# Redesigning a helical minibinder against proteasome assembly chaperone 3

The site considered here poses a mixed chemical problem. Greasy side chains lie on two helices of the target, but arginines and glutamates are interspersed among them, and a loop borders one side. A binder must therefore bury nonpolar surface while giving each nearby charge a suitable partner. The target was proteasome assembly chaperone 3 from a Candidatus Bathyarchaeota archaeon, and the binder was a 63-residue minibinder. Structures and binding effects alike were calculated, not measured, and whether any of these designs really binds is unknown.

Target sequence: MVVDVALHNTKILYKEVTEEGVPLSARIIELKNSYIVLLSEGAENLGTLAVSIPSRLEISRLPLSSVLLGERNRMIARLIAERLAALTGKMVLVSVFIRTLDEAKAGRIFIRLLEKILREEGEKPSES

Starting binder sequence: SVSLEEWYDQFLEFEKDFLRVARERGVEETEETKDAIVKNLVRGFNRGLSLEEAIERLFESLQ

Folding the sequences together gives this model.
Amino acid sequence: MVVDVALHNTKILYKEVTEEGVPLSARIIELKNSYIVLLSEGAENLGTLAVSIPSRLEISRLPLSSVLLGERNRMIARLIAERLAALTGKMVLVSVFIRTLDEAKAGRIFIRLLEKILREEGEKPSES
Amino acid sequence: SVSLEEWYDQFLEFEKDFLRVARERGVEETEETKDAIVKNLVRGFNRGLSLEEAIERLFESLQ
């Protein structure tokens, strides 16, 4: 009984765009205590993976974020994870997969997609 | 108050200046320095440090 309720309450938010023939997407999986964010050029693939906690939970000199896997695009993975954790107040896991685009260009597109997702979520009324 | 897009543009300008100053002072991106560069750049920006404060932290972490 309780397990079925938990499975039905998982929310998935998704936006995509094709820019100059290149498809890009952002997917947010909302869990009770966290977000999992997939940022991909082309078909969704797992890329460089970073995790962050909210800045308010910084207890010591330990970094707010860590790269768990991957060598490419560590900067943008870490940057986005830290920002989203601060904005949401939850732990955030971010995957970044870039194929052909330069990091700054891909990052700008991912940021636009994330802004659209967050703006639409902020406009929804409270759950009835 | 700033949009995510404005925030990211601000980051890109800060990154440009950070890397330029680091290079001028003898720190280039290498396999040995890149983790320290990424960490101090991202954290410095997100904590609102001045460019000079973020650079100081980079050099402290490389010692």

Two binder helices met the target in the starting model. On helix 1, L4, W7, Y8 and F11 supplied most of the nonpolar contact, reaching target residues such as L79, I111 and L114, while E5 and D9 paired with the target's R112 and R108. On helix 2, V38, L41 and V42 covered the target's M75. Around them, K34 and D35 paired with the target's E71 and R74, and R43 and R47 both paired with its E58. This starting binder was the first template. Each design below was compared with the template of the moment, which was replaced only when a design was predicted to improve on it.

## 1. L41F

For the binder in complex with the target, the L41F variant was predicted to be an affinity-reducing change, so the template was kept. L41, on helix 2, rested against the target's M75, and F41 did the same. Nearby, the binder's V42 lost its own contact with M75, while D35 gained a salt bridge with the target's R78. The larger ring may have fitted less well beside V42, but the contacts explain the loss only in part.

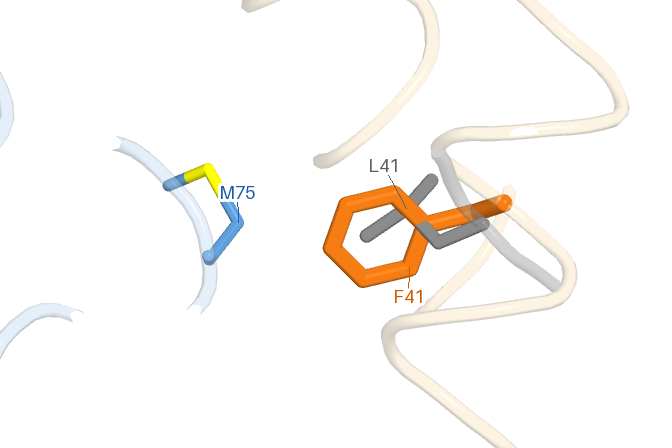
Close-up of L41F beside the target's M75, with the old side chain in gray, the new one in orange and the target's residue in blue. These views use one predicted model apiece and draw its polar contacts as dashes; some don't hold up in repeat predictions, and the text doesn't count them.

## 2. W7F

Carrying W7F, the binder was probably no different from the template in strength, and the template stayed as it was. W7, on helix 1, lay against the target's L79, R83 and I111. F7 kept the first two contacts and gave up I111. The smaller side chain was still aromatic and nonpolar, which may be why the prediction barely moved.

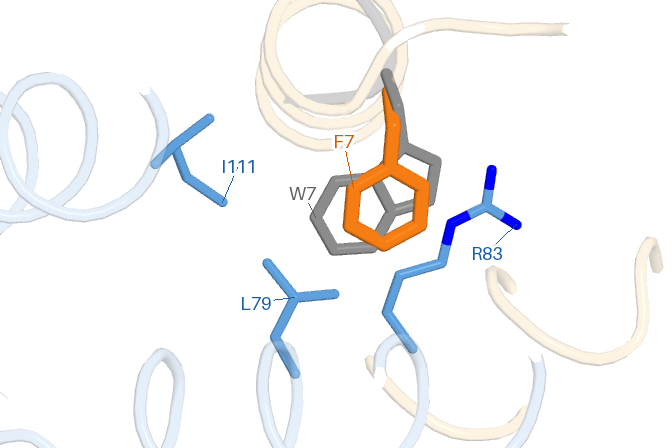
Close-up of W7F with the target's L79, R83 and I111.

## 3. L4I

Incorporating L4I was predicted to reduce affinity by a large margin, and the change was not carried forward. L4, near the start of helix 1, touched the target's L114 and E115. I4 touched I111 and E115 instead, losing L114. The disturbance spread: E5 lost its packing against R112 and its backbone hydrogen bond to E115, and W7 lost I111. L12 gained contact with A104, and the binder's E31 came close to the like-charged E71. Isoleucine is as greasy as leucine, so the altered side-chain shape is the likelier cause.

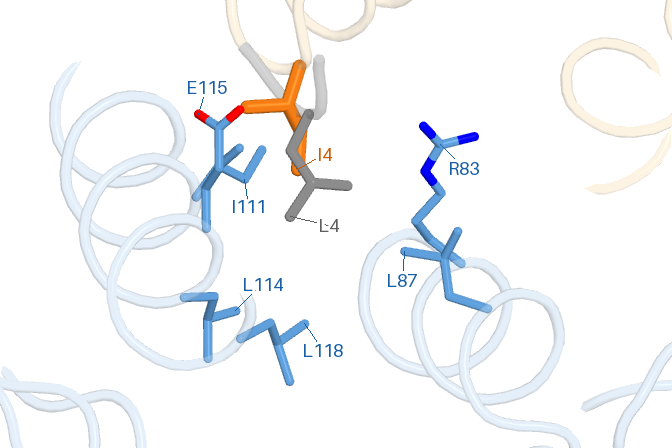
Close-up of L4I with the target's R83, L87, I111, L114, E115 and L118.

## 4. V2I/V42Y/R43I

The V2I/V42Y/R43I variant looked like a worse binder than the template in the prediction, and the template was retained. I2, in the loop before helix 1, gained a backbone hydrogen bond to the target's R83. On helix 2, Y42 kept V42's contacts with M75, R78 and L79 and added hydrogen bonds to S65 and E82. I43, however, could not replace R43's salt bridge with E58, and R47 lost its pairing with E58 as well. D35 also lost its salt bridge with R74. Elsewhere, L4 reached L87 and made a backbone hydrogen bond to E115, and F45 met L79. The lost charge pairs may have outweighed these gains, though the three changes cannot be judged separately.

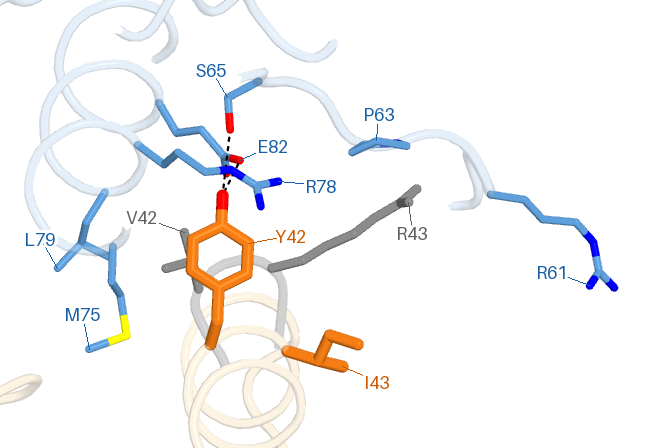
Close-up of V42Y and R43I with the target's R61, P63, S65, M75, R78, L79 and E82.

## 5. R47F

In the R47F variant, the binder's hold on the target was predicted to be unchanged, and the template remained in place. R47, on helix 2, formed a salt bridge with the target's E58, whereas F47 only grazed E58 and I59. R43 also lost its salt bridge with E58, and V42 its contact with M75. Since the prediction hardly shifted, the pairings with E58 may have contributed little.

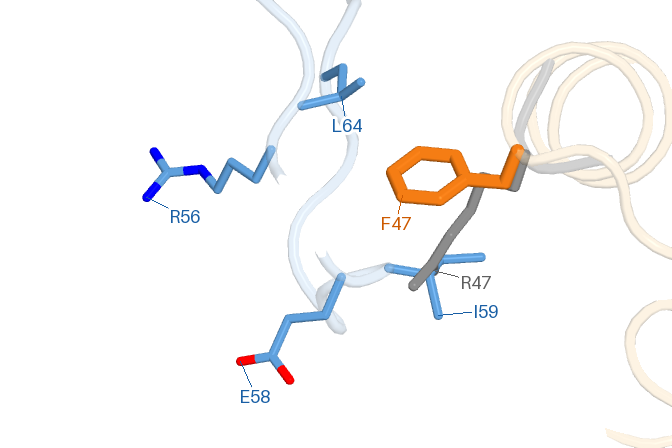
Close-up of R47F with the target's R56, E58, I59 and L64.

## 6. V38L/V42S/R43E

For the binder in complex with the target, the V38L/V42S/R43E variant was predicted to be an affinity-neutral change, and it did not displace the template. All three positions lie on helix 2. L38 kept V38's contact with M75 and added R74. S42 kept M75, lost R78 and L79, and gained a hydrogen bond to E82. E43 gave up R43's salt bridge with E58, but lay against P63 and L64 and used its side chain to hydrogen-bond to the backbone of L64. R47 also lost E58. Gains and losses may have offset one another, and the individual contributions remain unknown.

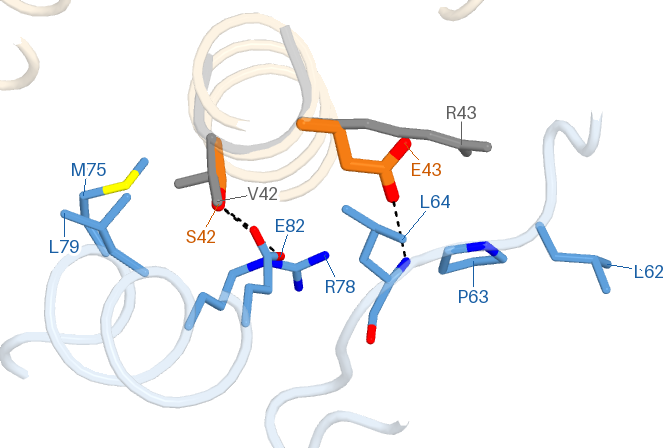
Close-up of V42S and R43E with the target's L62, P63, L64, M75, R78, L79 and E82.

## 7. E5A/F11I/V38N

Carrying E5A/F11I/V38N, the binder was probably much weaker than the template, which was left unaltered. On helix 1, E5 had paired with the target's R112 and made a backbone hydrogen bond to E115, despite the like charge there. A5 kept only slight contact with I111 and E115. I11 held L79 but lost F11's contact with M75. On helix 2, N38 still met M75 and gained a hydrogen bond to R78. L4 lost L114 while gaining a backbone hydrogen bond to E115, Y8 exchanged L79 for I76, and V42 lost M75. Losing the charge pair with R112 may have contributed, but the design does not show which change did the damage.

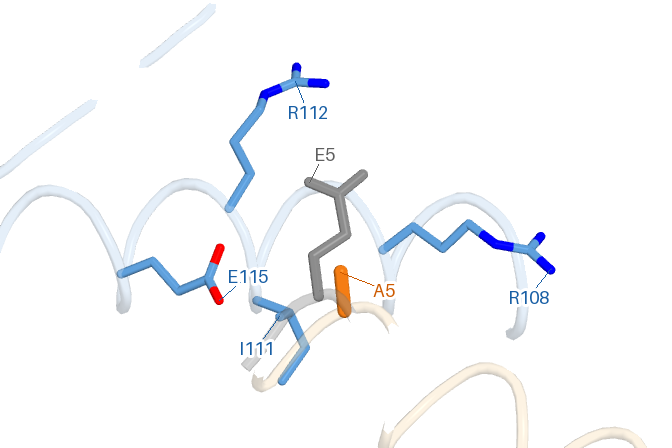
Close-up of E5A with the target's R108, I111, R112 and E115.

## 8. W7Q

Incorporating W7Q was predicted to reduce affinity by a large margin, so the template was unchanged. In place of W7's broad contact with the target's L79, R83 and I111, Q7 offered one hydrogen bond to R83. L4 gained a backbone hydrogen bond to E115 but lost L114, and N46 gained a hydrogen bond to R83. F7 had been tolerated at this position, so the loss of nonpolar aromatic surface probably mattered more than the loss of tryptophan itself.

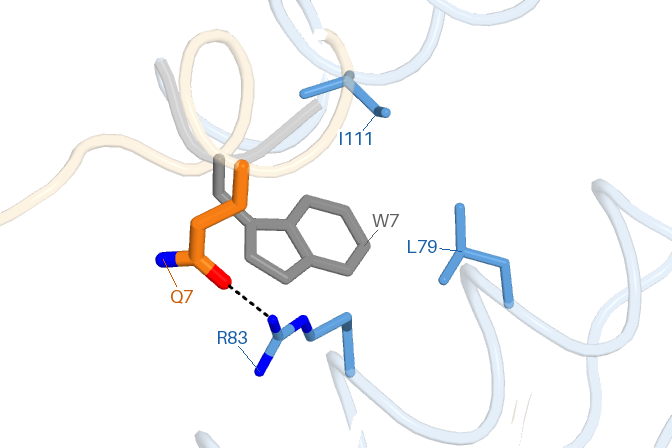
Close-up of W7Q with the target's L79, R83 and I111.

## 9. L4Y

The L4Y variant looked like a worse binder than the template in the prediction, and L4 was kept. Y4 covered more of the target than L4 had, touching L87, I111, E115 and L118, but it lost L114. E5 gave up its packing against R112 and its backbone hydrogen bond to E115, although its close approach to that like charge also ended. Y8 gained I76 and A104, and L12 gained A104. As with I4, the misfit may lie in side-chain shape, since both variants lost L114 and disturbed E5.

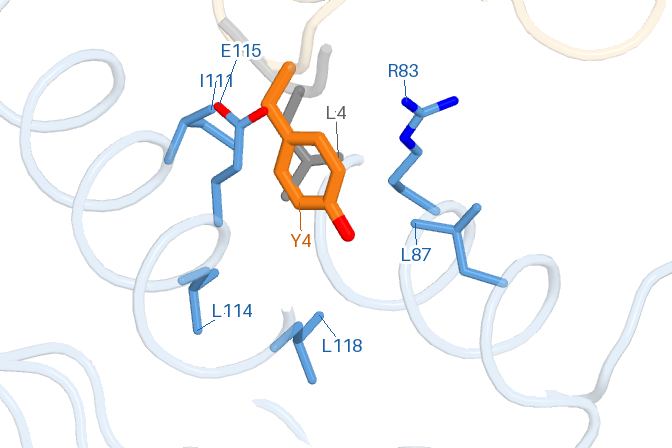
Close-up of L4Y with the target's R83, L87, I111, L114, E115 and L118.

## 10. Y8V/E15K/R43D

In the Y8V/E15K/R43D variant, the binder's hold on the target was predicted to be much weaker, and the template was kept. Y8, on helix 1, had lain against the target's L79, G107, R108 and I111. E15, farther along the same helix, had made only slight contact with M75, and R43 had paired with E58. The model of this variant was too uncertain for its new contacts to be read. Loss of the tyrosine's large aromatic surface is a plausible cause, but this combination cannot isolate it.

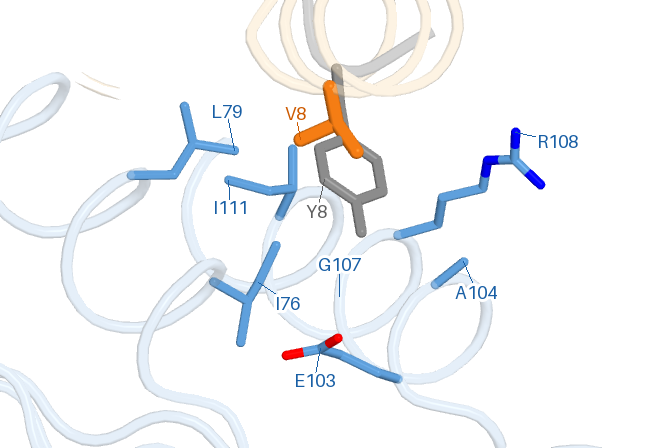
Close-up of Y8V, from the Y8V/E15K/R43D design, with the target's I76, L79, E103, A104, G107, R108 and I111.

## 11. Y8V

For the binder in complex with the target, the Y8V variant was predicted to be a strongly affinity-reducing change, and the template stood. Here the change at position 8 was made alone. Again the placement of V8 was too uncertain to describe. Valine is much smaller than tyrosine and not aromatic, so it probably could not cover the surface that Y8 had shared with L79, G107, R108 and I111. This one change was enough for a large predicted loss.

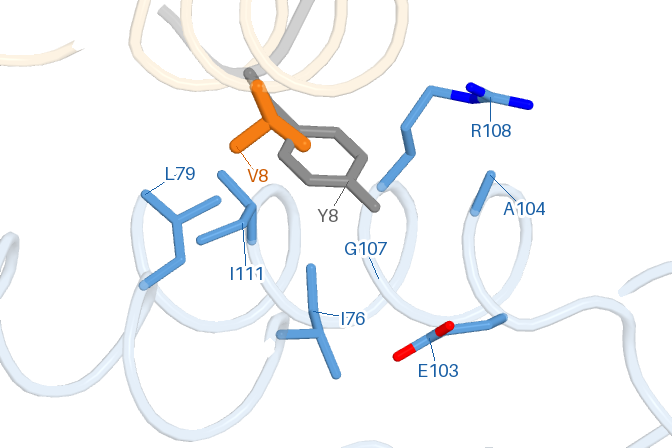
Close-up of Y8V as a single change, with the target's I76, L79, E103, A104, G107, R108 and I111.

## 12. V38L/K39E/V42I

Carrying V38L/K39E/V42I, the binder was probably stronger than the template, and all three changes were carried forward into a new template. On helix 2, L38 kept V38's contact with the target's M75 and added R74 and R78. K39 had only skirted R78, a residue of like charge, whereas E39 formed a salt bridge with it. I42 kept M75 and R78 but lost L79. R43 and R47 both lost their salt bridges with E58. The new pairing of opposite charges may have helped, but the credit cannot be divided among the three changes.

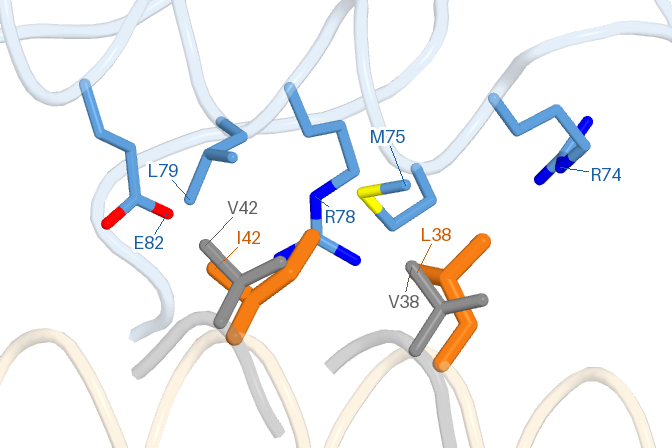
Close-up of V42I and V38L with the target's R74, M75, R78, L79 and E82.

## 13. I42E

Incorporating I42E was predicted to reduce affinity, so I42 stayed in the template. E42 formed a salt bridge with the target's R78, but it lost I42's contact with M75 and came close to the like-charged E82. The new charge pair apparently did not repay the lost nonpolar contact.

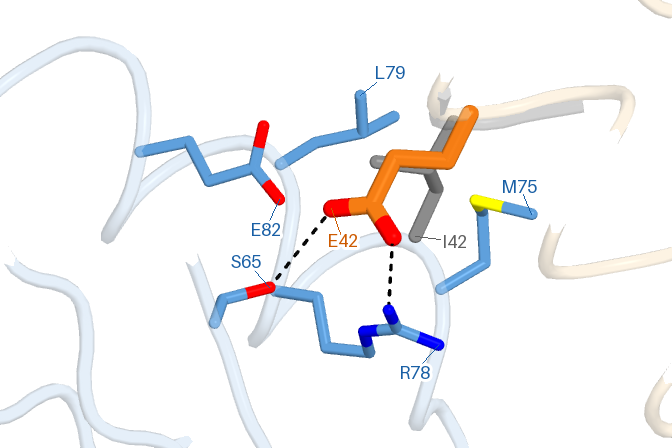
Close-up of I42E with the target's S65, M75, R78, L79 and E82.

## 14. L12Q

The L12Q variant looked like neither a better nor a worse binder than the template in the prediction, and L12 was retained. L12, on helix 1, sat against the target's A104. Q12 gave up that contact and formed a hydrogen bond with R108. One modest interaction may simply have replaced another.

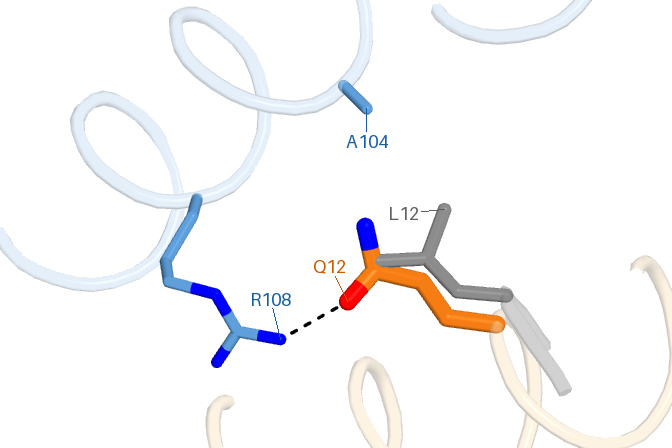
Close-up of L12Q with the target's A104 and R108.

## 15. E39Y

In the E39Y variant, the binder's hold on the target was predicted to be weaker, and E39 remained in the template. Y39 lay against the target's P63 but could not maintain E39's salt bridge with R78. R43 and R47 both recovered their salt bridges with E58, yet the prediction still worsened. The negative charge facing R78 was probably worth more than these replacements.

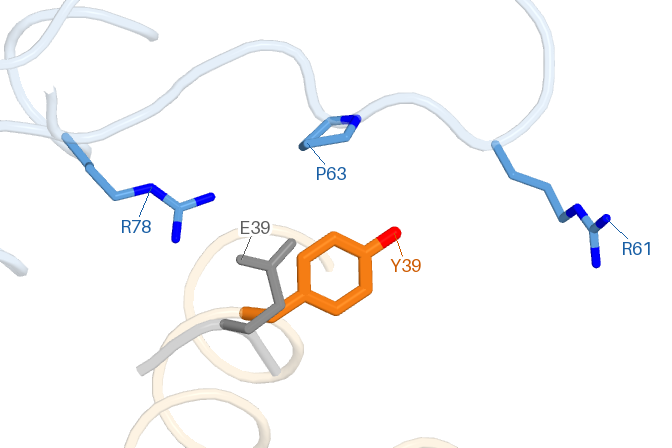
Close-up of E39Y with the target's R61, P63 and R78.

## 16. I42D

For the binder in complex with the target, the I42D variant was predicted to be an affinity-enhancing change, and D42 was carried forward into a new template. D42 formed a salt bridge with the target's R78 while keeping contact with M75. It also came close to the like-charged E82, and Y8 lost its contact with L79. E42 had made the same charge pair but lost M75, so the shorter acid may have suited the position by preserving both interactions.

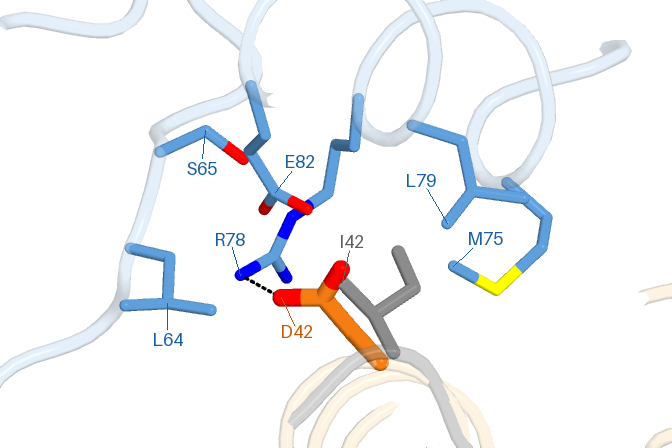
Close-up of I42D with the target's L64, S65, M75, R78, L79 and E82.

## 17. R43F

Carrying R43F, the binder was probably no different from the template in strength, and R43 was retained. In this template R43 had only slight contact with the target's R61, L62 and P63. F43 settled against R61, and R47 used its side chain to hydrogen-bond to the backbone of L62. Neither contact appears to have added much.

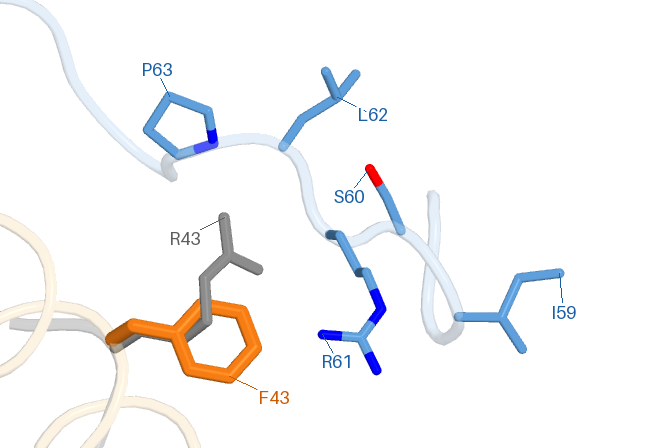
Close-up of R43F with the target's I59, S60, R61, L62 and P63.

## The best design and what the site favors

The best design overall carried V38L/K39E/V42D relative to the starting binder and was predicted to bind far more strongly.

Final binder sequence: SVSLEEWYDQFLEFEKDFLRVARERGVEETEETKDAILENLDRGFNRGLSLEEAIERLFESLQ

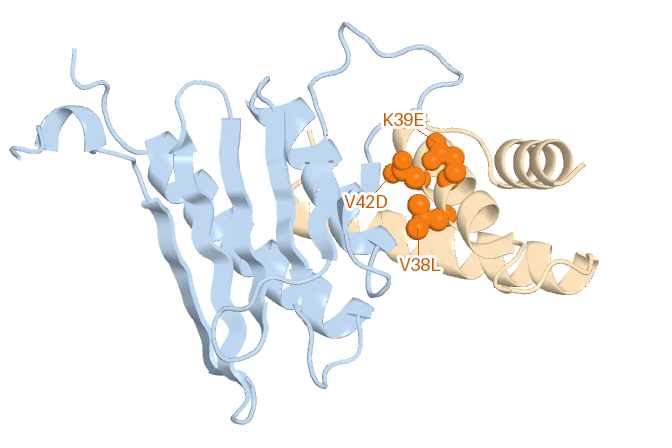
The whole final complex, with the target in pale blue, the binder in pale orange and the side chains that differ from the start as orange spheres.

On helix 1, the predictions favored leucine at position 4, where both isoleucine and tyrosine lost the target's L114. They favored a large nonpolar aromatic at position 7: phenylalanine matched tryptophan, while glutamine was much worse. Tyrosine at position 8 should be kept, at least in preference to valine. E5 paired with R112 in the final model, but its value was never isolated.

On helix 2, the predictions favored negative charge facing the target's R78. Glutamate at position 39 outperformed tyrosine, although its advantage over the original lysine was seen only in combination. At position 42, aspartate was favored over both isoleucine and glutamate, suggesting that an acid there should also preserve contact with M75. Leucine was preferred to phenylalanine at position 41. Leucine at position 38 belonged to the best design, but its separate effect is unknown.

Positions 12, 43 and 47 were more forgiving, each tolerating a very different side chain when changed alone. Salt bridges with the target's E58 looked dispensable, since they could be lost without predicted harm. What the predictions advise against is a polar side chain at position 7, a small one at position 8, a reshaped one at position 4, and the assumption that any new charge pair will repay a lost nonpolar contact.